Ranking minibinder mutants against a membrane-anchored ubiquitin-fold protein

The target was a membrane-anchored ubiquitin-fold protein from Pentapetalae.

Target sequence: MAEGEGCIELKFRIYDGTDIAHSTYSSSTTVGTLKQKLVAEWPQGKTVTPKSVSDLKLIHAGKVLENNKTLADYRITFGEIPGGVVTMHVVVQPPVTKKKQRRIRMTSKR

Starting minibinder sequence: SVYFSEEEEREFERLFRKLERRYKRLRRKGYSSERAAKIGALEILRETGGSKEKMKRLIEYMYEYLADSDNVEKWEMVQYFGFFVFDYFKSQ

The predicted pose of the binder on its target:
Amino acid sequence: MAEGEGCIELKFRIYDGTDIAHSTYSSSTTVGTLKQKLVAEWPQGKTVTPKSVSDLKLIHAGKVLENNKTLADYRITFGEIPGGVVTMHVVVQPPVTKKKQRRIRMTSKR
Amino acid sequence: SVYFSEEEEREFERLFRKLERRYKRLRRKGYSSERAAKIGALEILRETGGSKEKMKRLIEYMYEYLADSDNVEKWEMVQYFGFFVFDYFKSQ
């Protein structure tokens, strides 16, 4: 690999513990580009679904990542173990449009 | 998976309220939402005896409870709670 550009294996953990968009990313990839991919690849049937990049926050090492920064800008190179997968957390804004799925607060049958 | 027994409902409601009280107290002390939720999650994890299954069910309960809410703070709290729980069990 050319020493000028690194590749980083990332996956993104969402609210239900599912890891999505697991792939290899160039260190020059911007946070905004990552968010675009997450919106495009969001699993079907989830309780919370982002409509756009602005509905997401990416969290890594306790920091909310900024859209115009790259992975290299945050010096993200590998997970906790060298050569390991980096896991980022994805926070989704409130899902005001998904209310129809919730009907029961308690068991309705026995 | 959307159904909870009456026993589960009582226990999960109690745990959720406990998490909320702890979280709010820490937030008033200046803790970030992430850190406040993490501390609360540690307390709940201890109270459930470290049960992965119970913690997963509790997360489902809280999401169902908040499904029609636009309360950003509570949604962030529960998402950070979930991240802690899932990270914890994957690291074990």

All structures and binding effects described here were predicted by a model, and none was measured in an experiment.

The Phe83Thr mutant was predicted to bind more weakly than the starting design, which remained the current lead. Phe83, on the binder's fourth helix, had rested against the target's strand residues Arg13, Ile14, His89, Val90 and Val91. With threonine, the model could not place the binder reliably. A small, partly polar side chain probably could not cover the surface spanned by the ring.

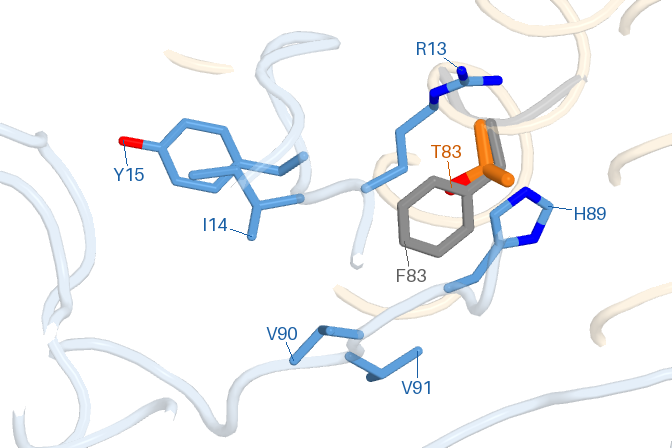
Phe83Thr laid onto the earlier pose, with the old side chain gray, the new one orange and target residues, including Arg13, Ile14 and His89, blue. Throughout, dashed lines are the polar contacts of just the one model drawn; the text follows the consensus of the predictions, so the two can differ.

The model suggested that Arg25Glu, in the binder's first helix, enhanced recognition of the target. Neither side chain made a lasting contact with it, although binder Glu76 gained packing against target Val91. Local contacts did not explain the gain, but replacing a positive charge with a negative one may have suited a target with a tail rich in lysine and arginine. The mutation was carried forward.

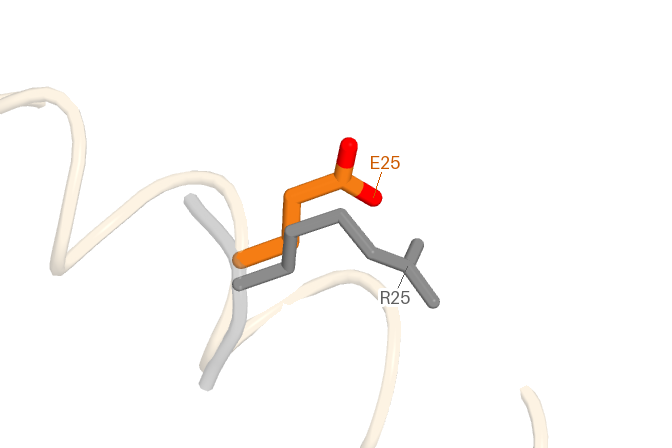
Arg25Glu, with no target residue close enough to be drawn.

If tested, Glu64Asn was expected to come out far behind the current lead, and it was dropped. Glu64, in the binder's third helix, had made a backbone hydrogen bond with target Arg102 and leaned on Met106, both in that basic tail. The mutant had no dependable binding arrangement. Asparagine is shorter and uncharged, so lost reach or lost attraction to the tail could have been responsible.

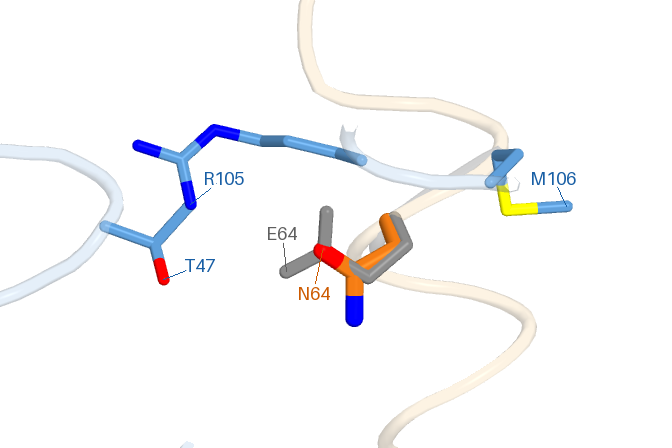
Glu64Asn laid onto the earlier pose, with target Thr47, Arg105 and Met106.

With Tyr63Arg, the binder was expected to bind much more tightly. The tyrosine, in its third helix, had lain against target Tyr15 and hydrogen bonded to that residue's backbone. Arginine kept the packing but bonded to target Thr47 instead. Its long, flexible chain plausibly let it lie along the aromatic ring while its polar tip reached another loop. This mutant, which also carried Arg25Glu, became the current lead.

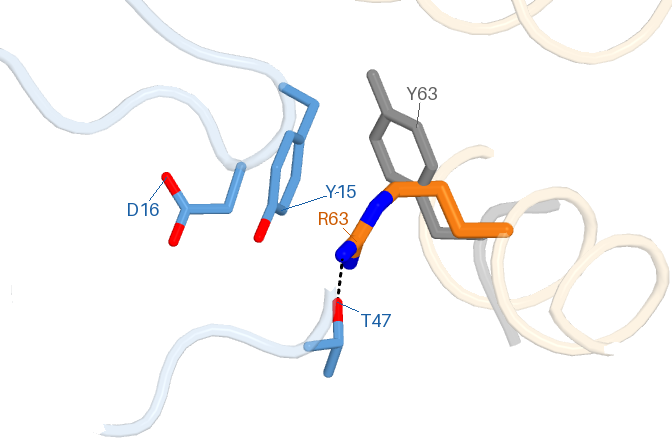
Tyr63Arg beside target Tyr15, Asp16 and Thr47.

The Phe83Ile mutant was predicted to show far weaker binding than the current lead and was set aside. The binder's phenylalanine had covered target Arg13, Ile14, His89 and Val90, whereas isoleucine left the complex uncertain. Hydrophobicity alone therefore seemed insufficient. Isoleucine branches close to the backbone and lacks the broad, flat face of a ring.

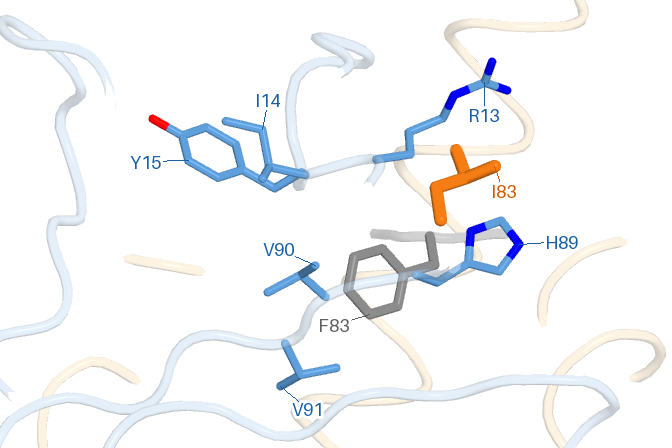
Phe83Ile among target Arg13, Ile14, His89 and Val90.

The model indicated that Tyr80Glu severely hindered recognition, so the tyrosine stayed. From the binder's fourth helix it had packed against Ile59 and Val91 on the target's strands, and no convincing placement emerged without it. Glutamate is costly to remove from water, and these nonpolar partners presumably offered its charge nothing in return.

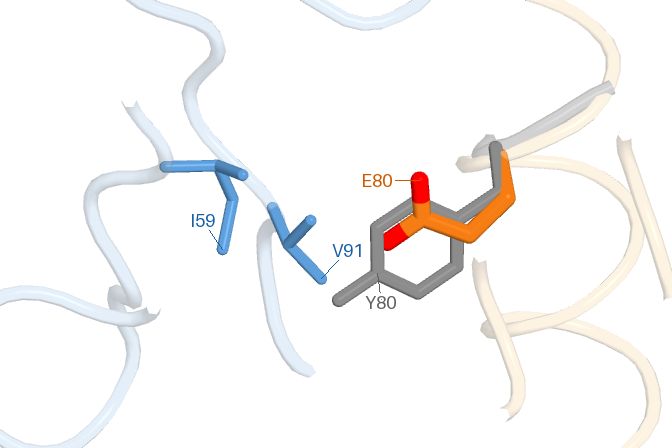
Tyr80Glu laid onto the earlier pose, with target Ile59 and Val91.

Ser1Trp was predicted to come out about level with the current lead and was not retained. At the binder's amino terminus, neither residue engaged the target consistently, so the large ring apparently added no useful packing. Elsewhere, the salt bridge from binder Lys90 to target Asp19 disappeared without evident cost, suggesting that it contributed little.

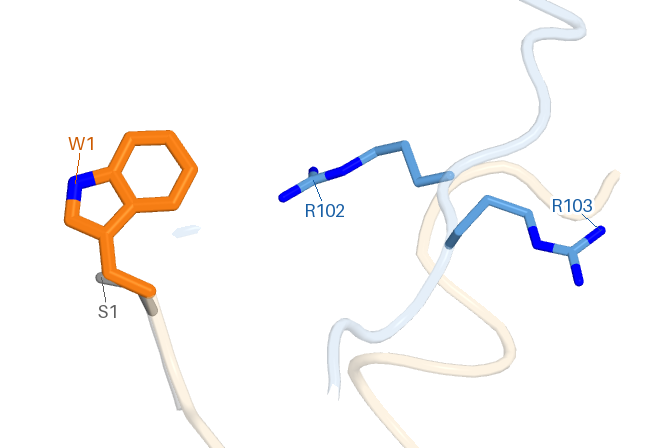
Ser1Trp with target Arg102 and Arg103.

With Val72His, the binder was expected to bind about as tightly as before, and the current lead stood. Valine, in its fourth helix, had touched target Pro94. Histidine preserved that contact and added a hydrogen bond to target Gln93. Such a bond often just replaces one made to water, which may be why it brought no clear benefit.

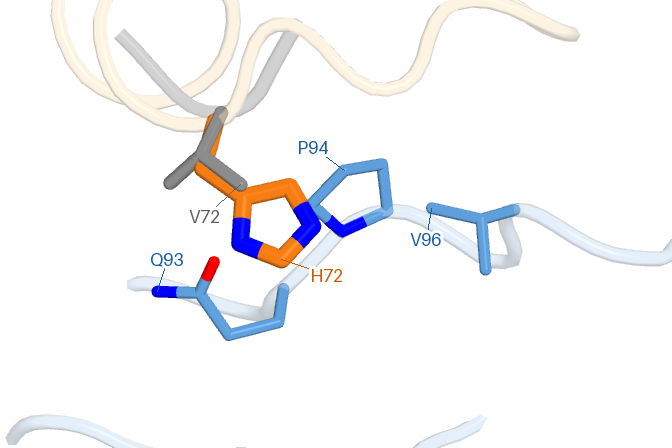
Val72His beside target Gln93, Pro94 and Val96.

The Glu9His mutant showed weaker computed binding than the current lead and was discarded. Glu9, in the binder's first helix, had only grazed target Thr107 and Ser108, and histidine held no persistent contact. Such light contact explained little, although removing a negative charge near the target's basic tail might have weakened a longer-range attraction.

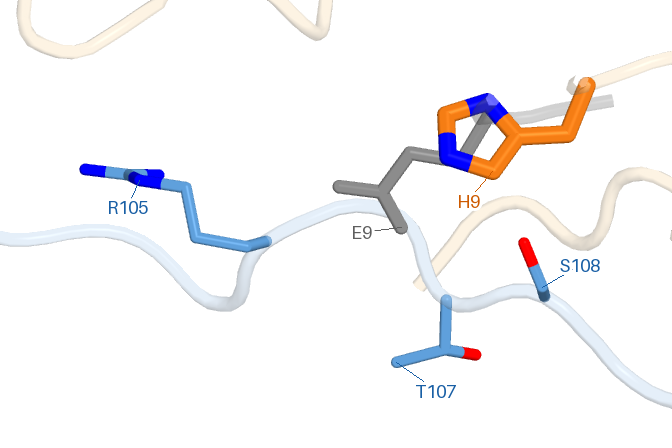
Glu9His with target Arg105, Thr107 and Ser108.

The model suggested that Glu76Gln greatly impaired recognition, and glutamate was kept. This residue of the binder's fourth helix had formed a salt bridge with target Lys57 and packed against Val91. After the mutation, the binder's position could not be established. Because glutamine has nearly the same size and shape, the comparison pointed to the negative charge as the important feature.

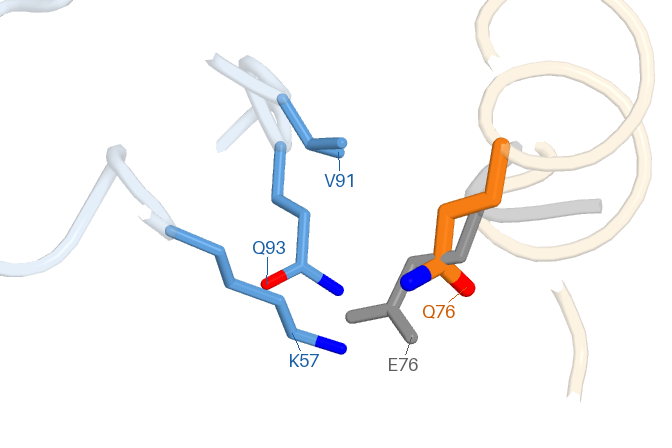
Glu76Gln beside target Lys57, Val91 and Gln93.

If tested, Phe83Asp was expected to fall far behind the current lead, which stayed unchanged. The mutation removed the binder's ring from target Arg13, Ile14, His89 and Val90, and no trustworthy complex resulted. Aspartate probably combined two penalties, giving up broad packing and putting a charge where water would have limited access.

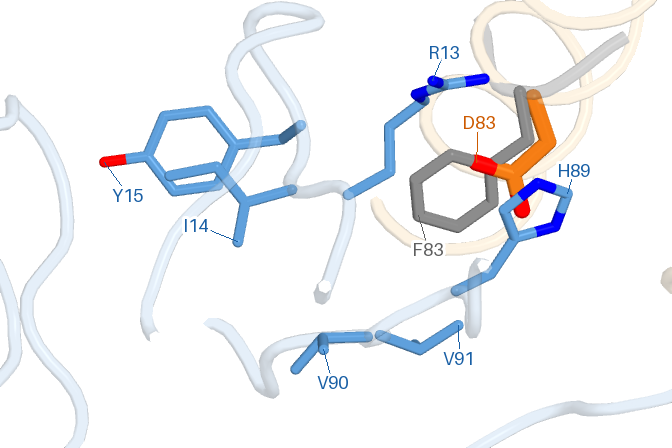
Phe83Asp laid onto the earlier pose, with target Arg13, Ile14, His89 and Val90.

With Ser1Glu, the binder was expected to bind less tightly, so serine remained at its amino terminus. Neither residue had a stable partner on the target, and the contacts left the loss unexplained. Since tryptophan had been tolerated here, bulk was an unlikely cause. The result also cautioned against assuming that negative charge would help anywhere on the binder.

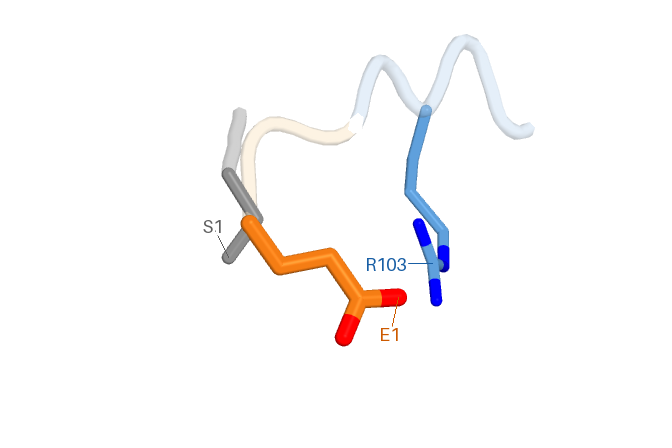
Ser1Glu with target Arg103.

The Lys52Glu mutant was predicted to show stronger binding than the current lead. Position 52, in the binder's third helix, made no sustained target contact before or after. As with Arg25Glu, reversing a positive charge may have eased repulsion from the target's basic residues or favored the binder's own fold, but the contacts confirmed neither idea. The mutation joined Arg25Glu and Tyr63Arg in the current lead.

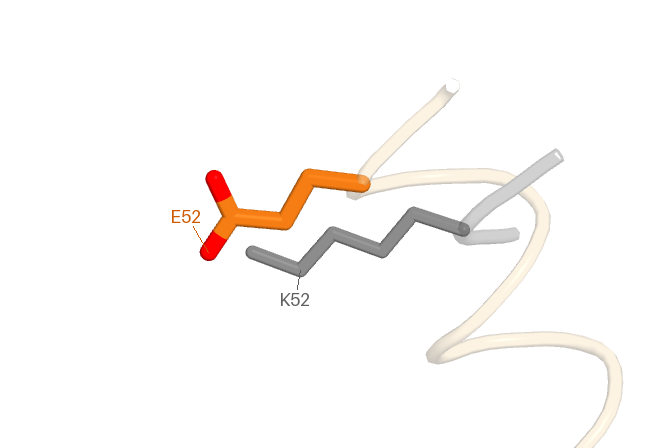
Lys52Glu, with no target residue close enough to be drawn.

The model indicated that Phe86Tyr had little effect on recognition, and it was not carried forward. From the binder's fourth helix, both rings lay against target Tyr15, Asp16 and Gly17, and tyrosine also hydrogen bonded to the Tyr15 backbone. The shared aromatic packing seemed to be enough, with the extra bond perhaps only repaying the cost of taking a hydroxyl out of water.

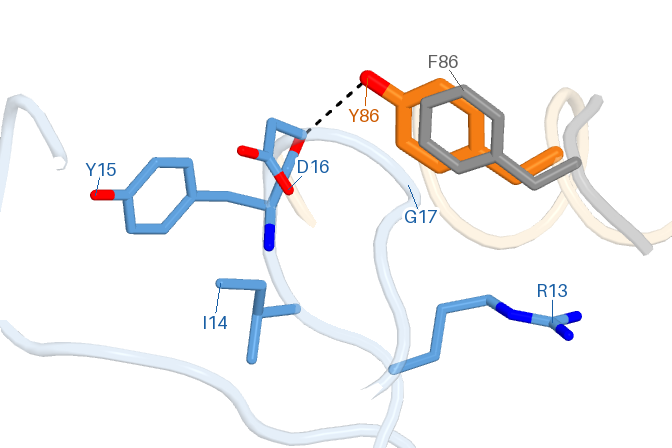
Phe86Tyr beside target Tyr15, Asp16 and Gly17.

Leu66Gln was predicted to come out behind the current lead and was dropped. Neither side chain at this site in the binder's third helix stayed in touch with the target, yet the binder shifted its position. Leucine may have supported the packing between the binder's helices, which a polar glutamine could have disturbed.

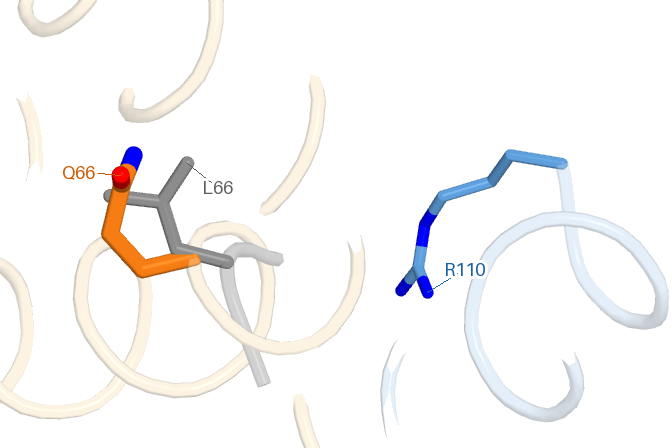
Leu66Gln with target Arg110.

With Gln79Asp, the binder was expected to bind far less tightly, so glutamine was retained. From the fourth helix, it had packed against target Tyr15 and Val91 and hydrogen bonded to the backbone of Val92. The mutant could not be placed with any certainty. Aspartate is shorter, charged and normally unable to donate a side-chain hydrogen bond, any of which could have spoiled the fit.

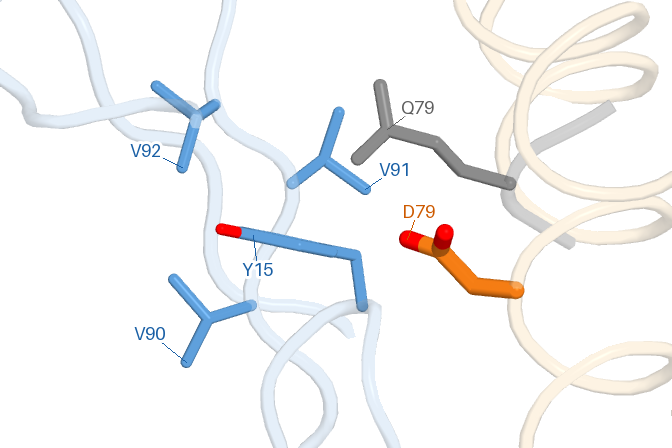
Gln79Asp among target Tyr15, Val90, Val91 and Val92.

The Phe83Leu mutant showed far weaker modelled binding than the current lead and was set aside. The binder's packing against target Arg13, Ile14, His89 and Val90 gave way to a poorly defined complex. Leucine is hydrophobic and well suited to helices, so its result, alongside those of threonine, isoleucine and aspartate, suggested a need for the size and flatness of the ring.

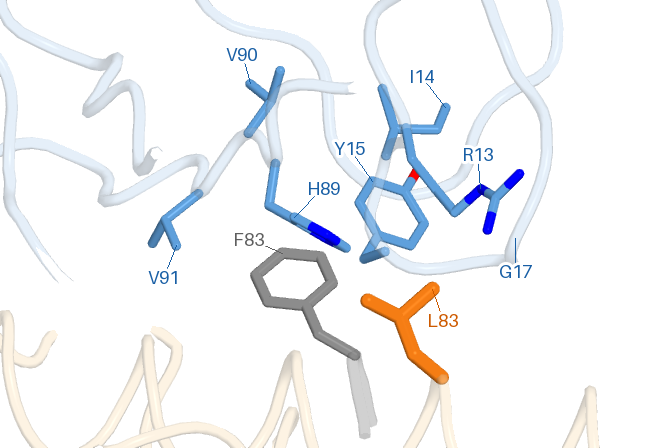
Phe83Leu among target Arg13, Ile14, His89 and Val90.

The model suggested that Tyr65Gln left recognition essentially unchanged, and the current lead stood. Neither residue at this position in the binder's third helix maintained a target contact. The binder moved on the target, as it had with Leu66Gln, so a shift alone did not signal weaker predicted binding.

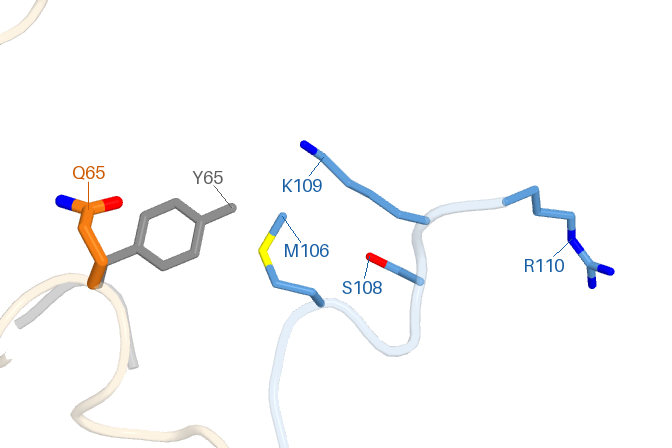
Tyr65Gln with target Met106, Ser108, Lys109 and Arg110.

The best design overall carried Arg25Glu, Lys52Glu and Tyr63Arg. It ranked far above the starting design in predicted binding, and its interface was modelled with confidence.

Final sequence: SVYFSEEEEREFERLFRKLERRYKELRRKGYSSERAAKIGALEILRETGGSEEKMKRLIEYMREYLADSDNVEKWEMVQYFGFFVFDYFKSQ

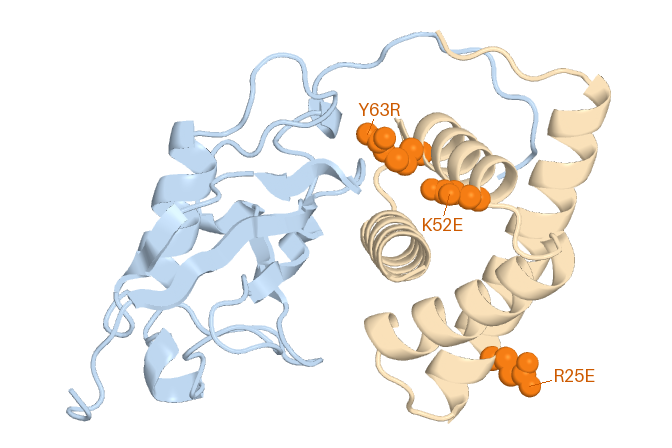
The whole final complex, with the target pale blue, the binder pale orange and the side chains that differ from the start as orange spheres.

The predictions favored a binder whose fourth helix covered the target's strands with aromatic side chains, Phe83 over target Arg13, Ile14, His89 and Val90, and Tyr80 over target Ile59 and Val91. Beside these, they favored a negative charge at binder position 76 for target Lys57 and a glutamine at 79 to reach the backbone of target Val92. Either phenylalanine or tyrosine served at binder position 86. Binder Trp75 lay against target Val48 and Pro94, and binder Asp87 paired with target Arg13 and His89, but neither was varied, so their importance remained untested.

Elsewhere on the binder, the predictions preferred arginine at 63, spanning target Tyr15 and Thr47, and glutamate over the original basic residues at 25 and 52. They also favored keeping Glu9, Glu64 and Leu66. They argued against smaller, nonaromatic residues at 83, neutralizing position 76, and placing an acid at 79, 80 or the amino terminus, while extra hydrogen bonds from 72 or 86 offered no clear advantage.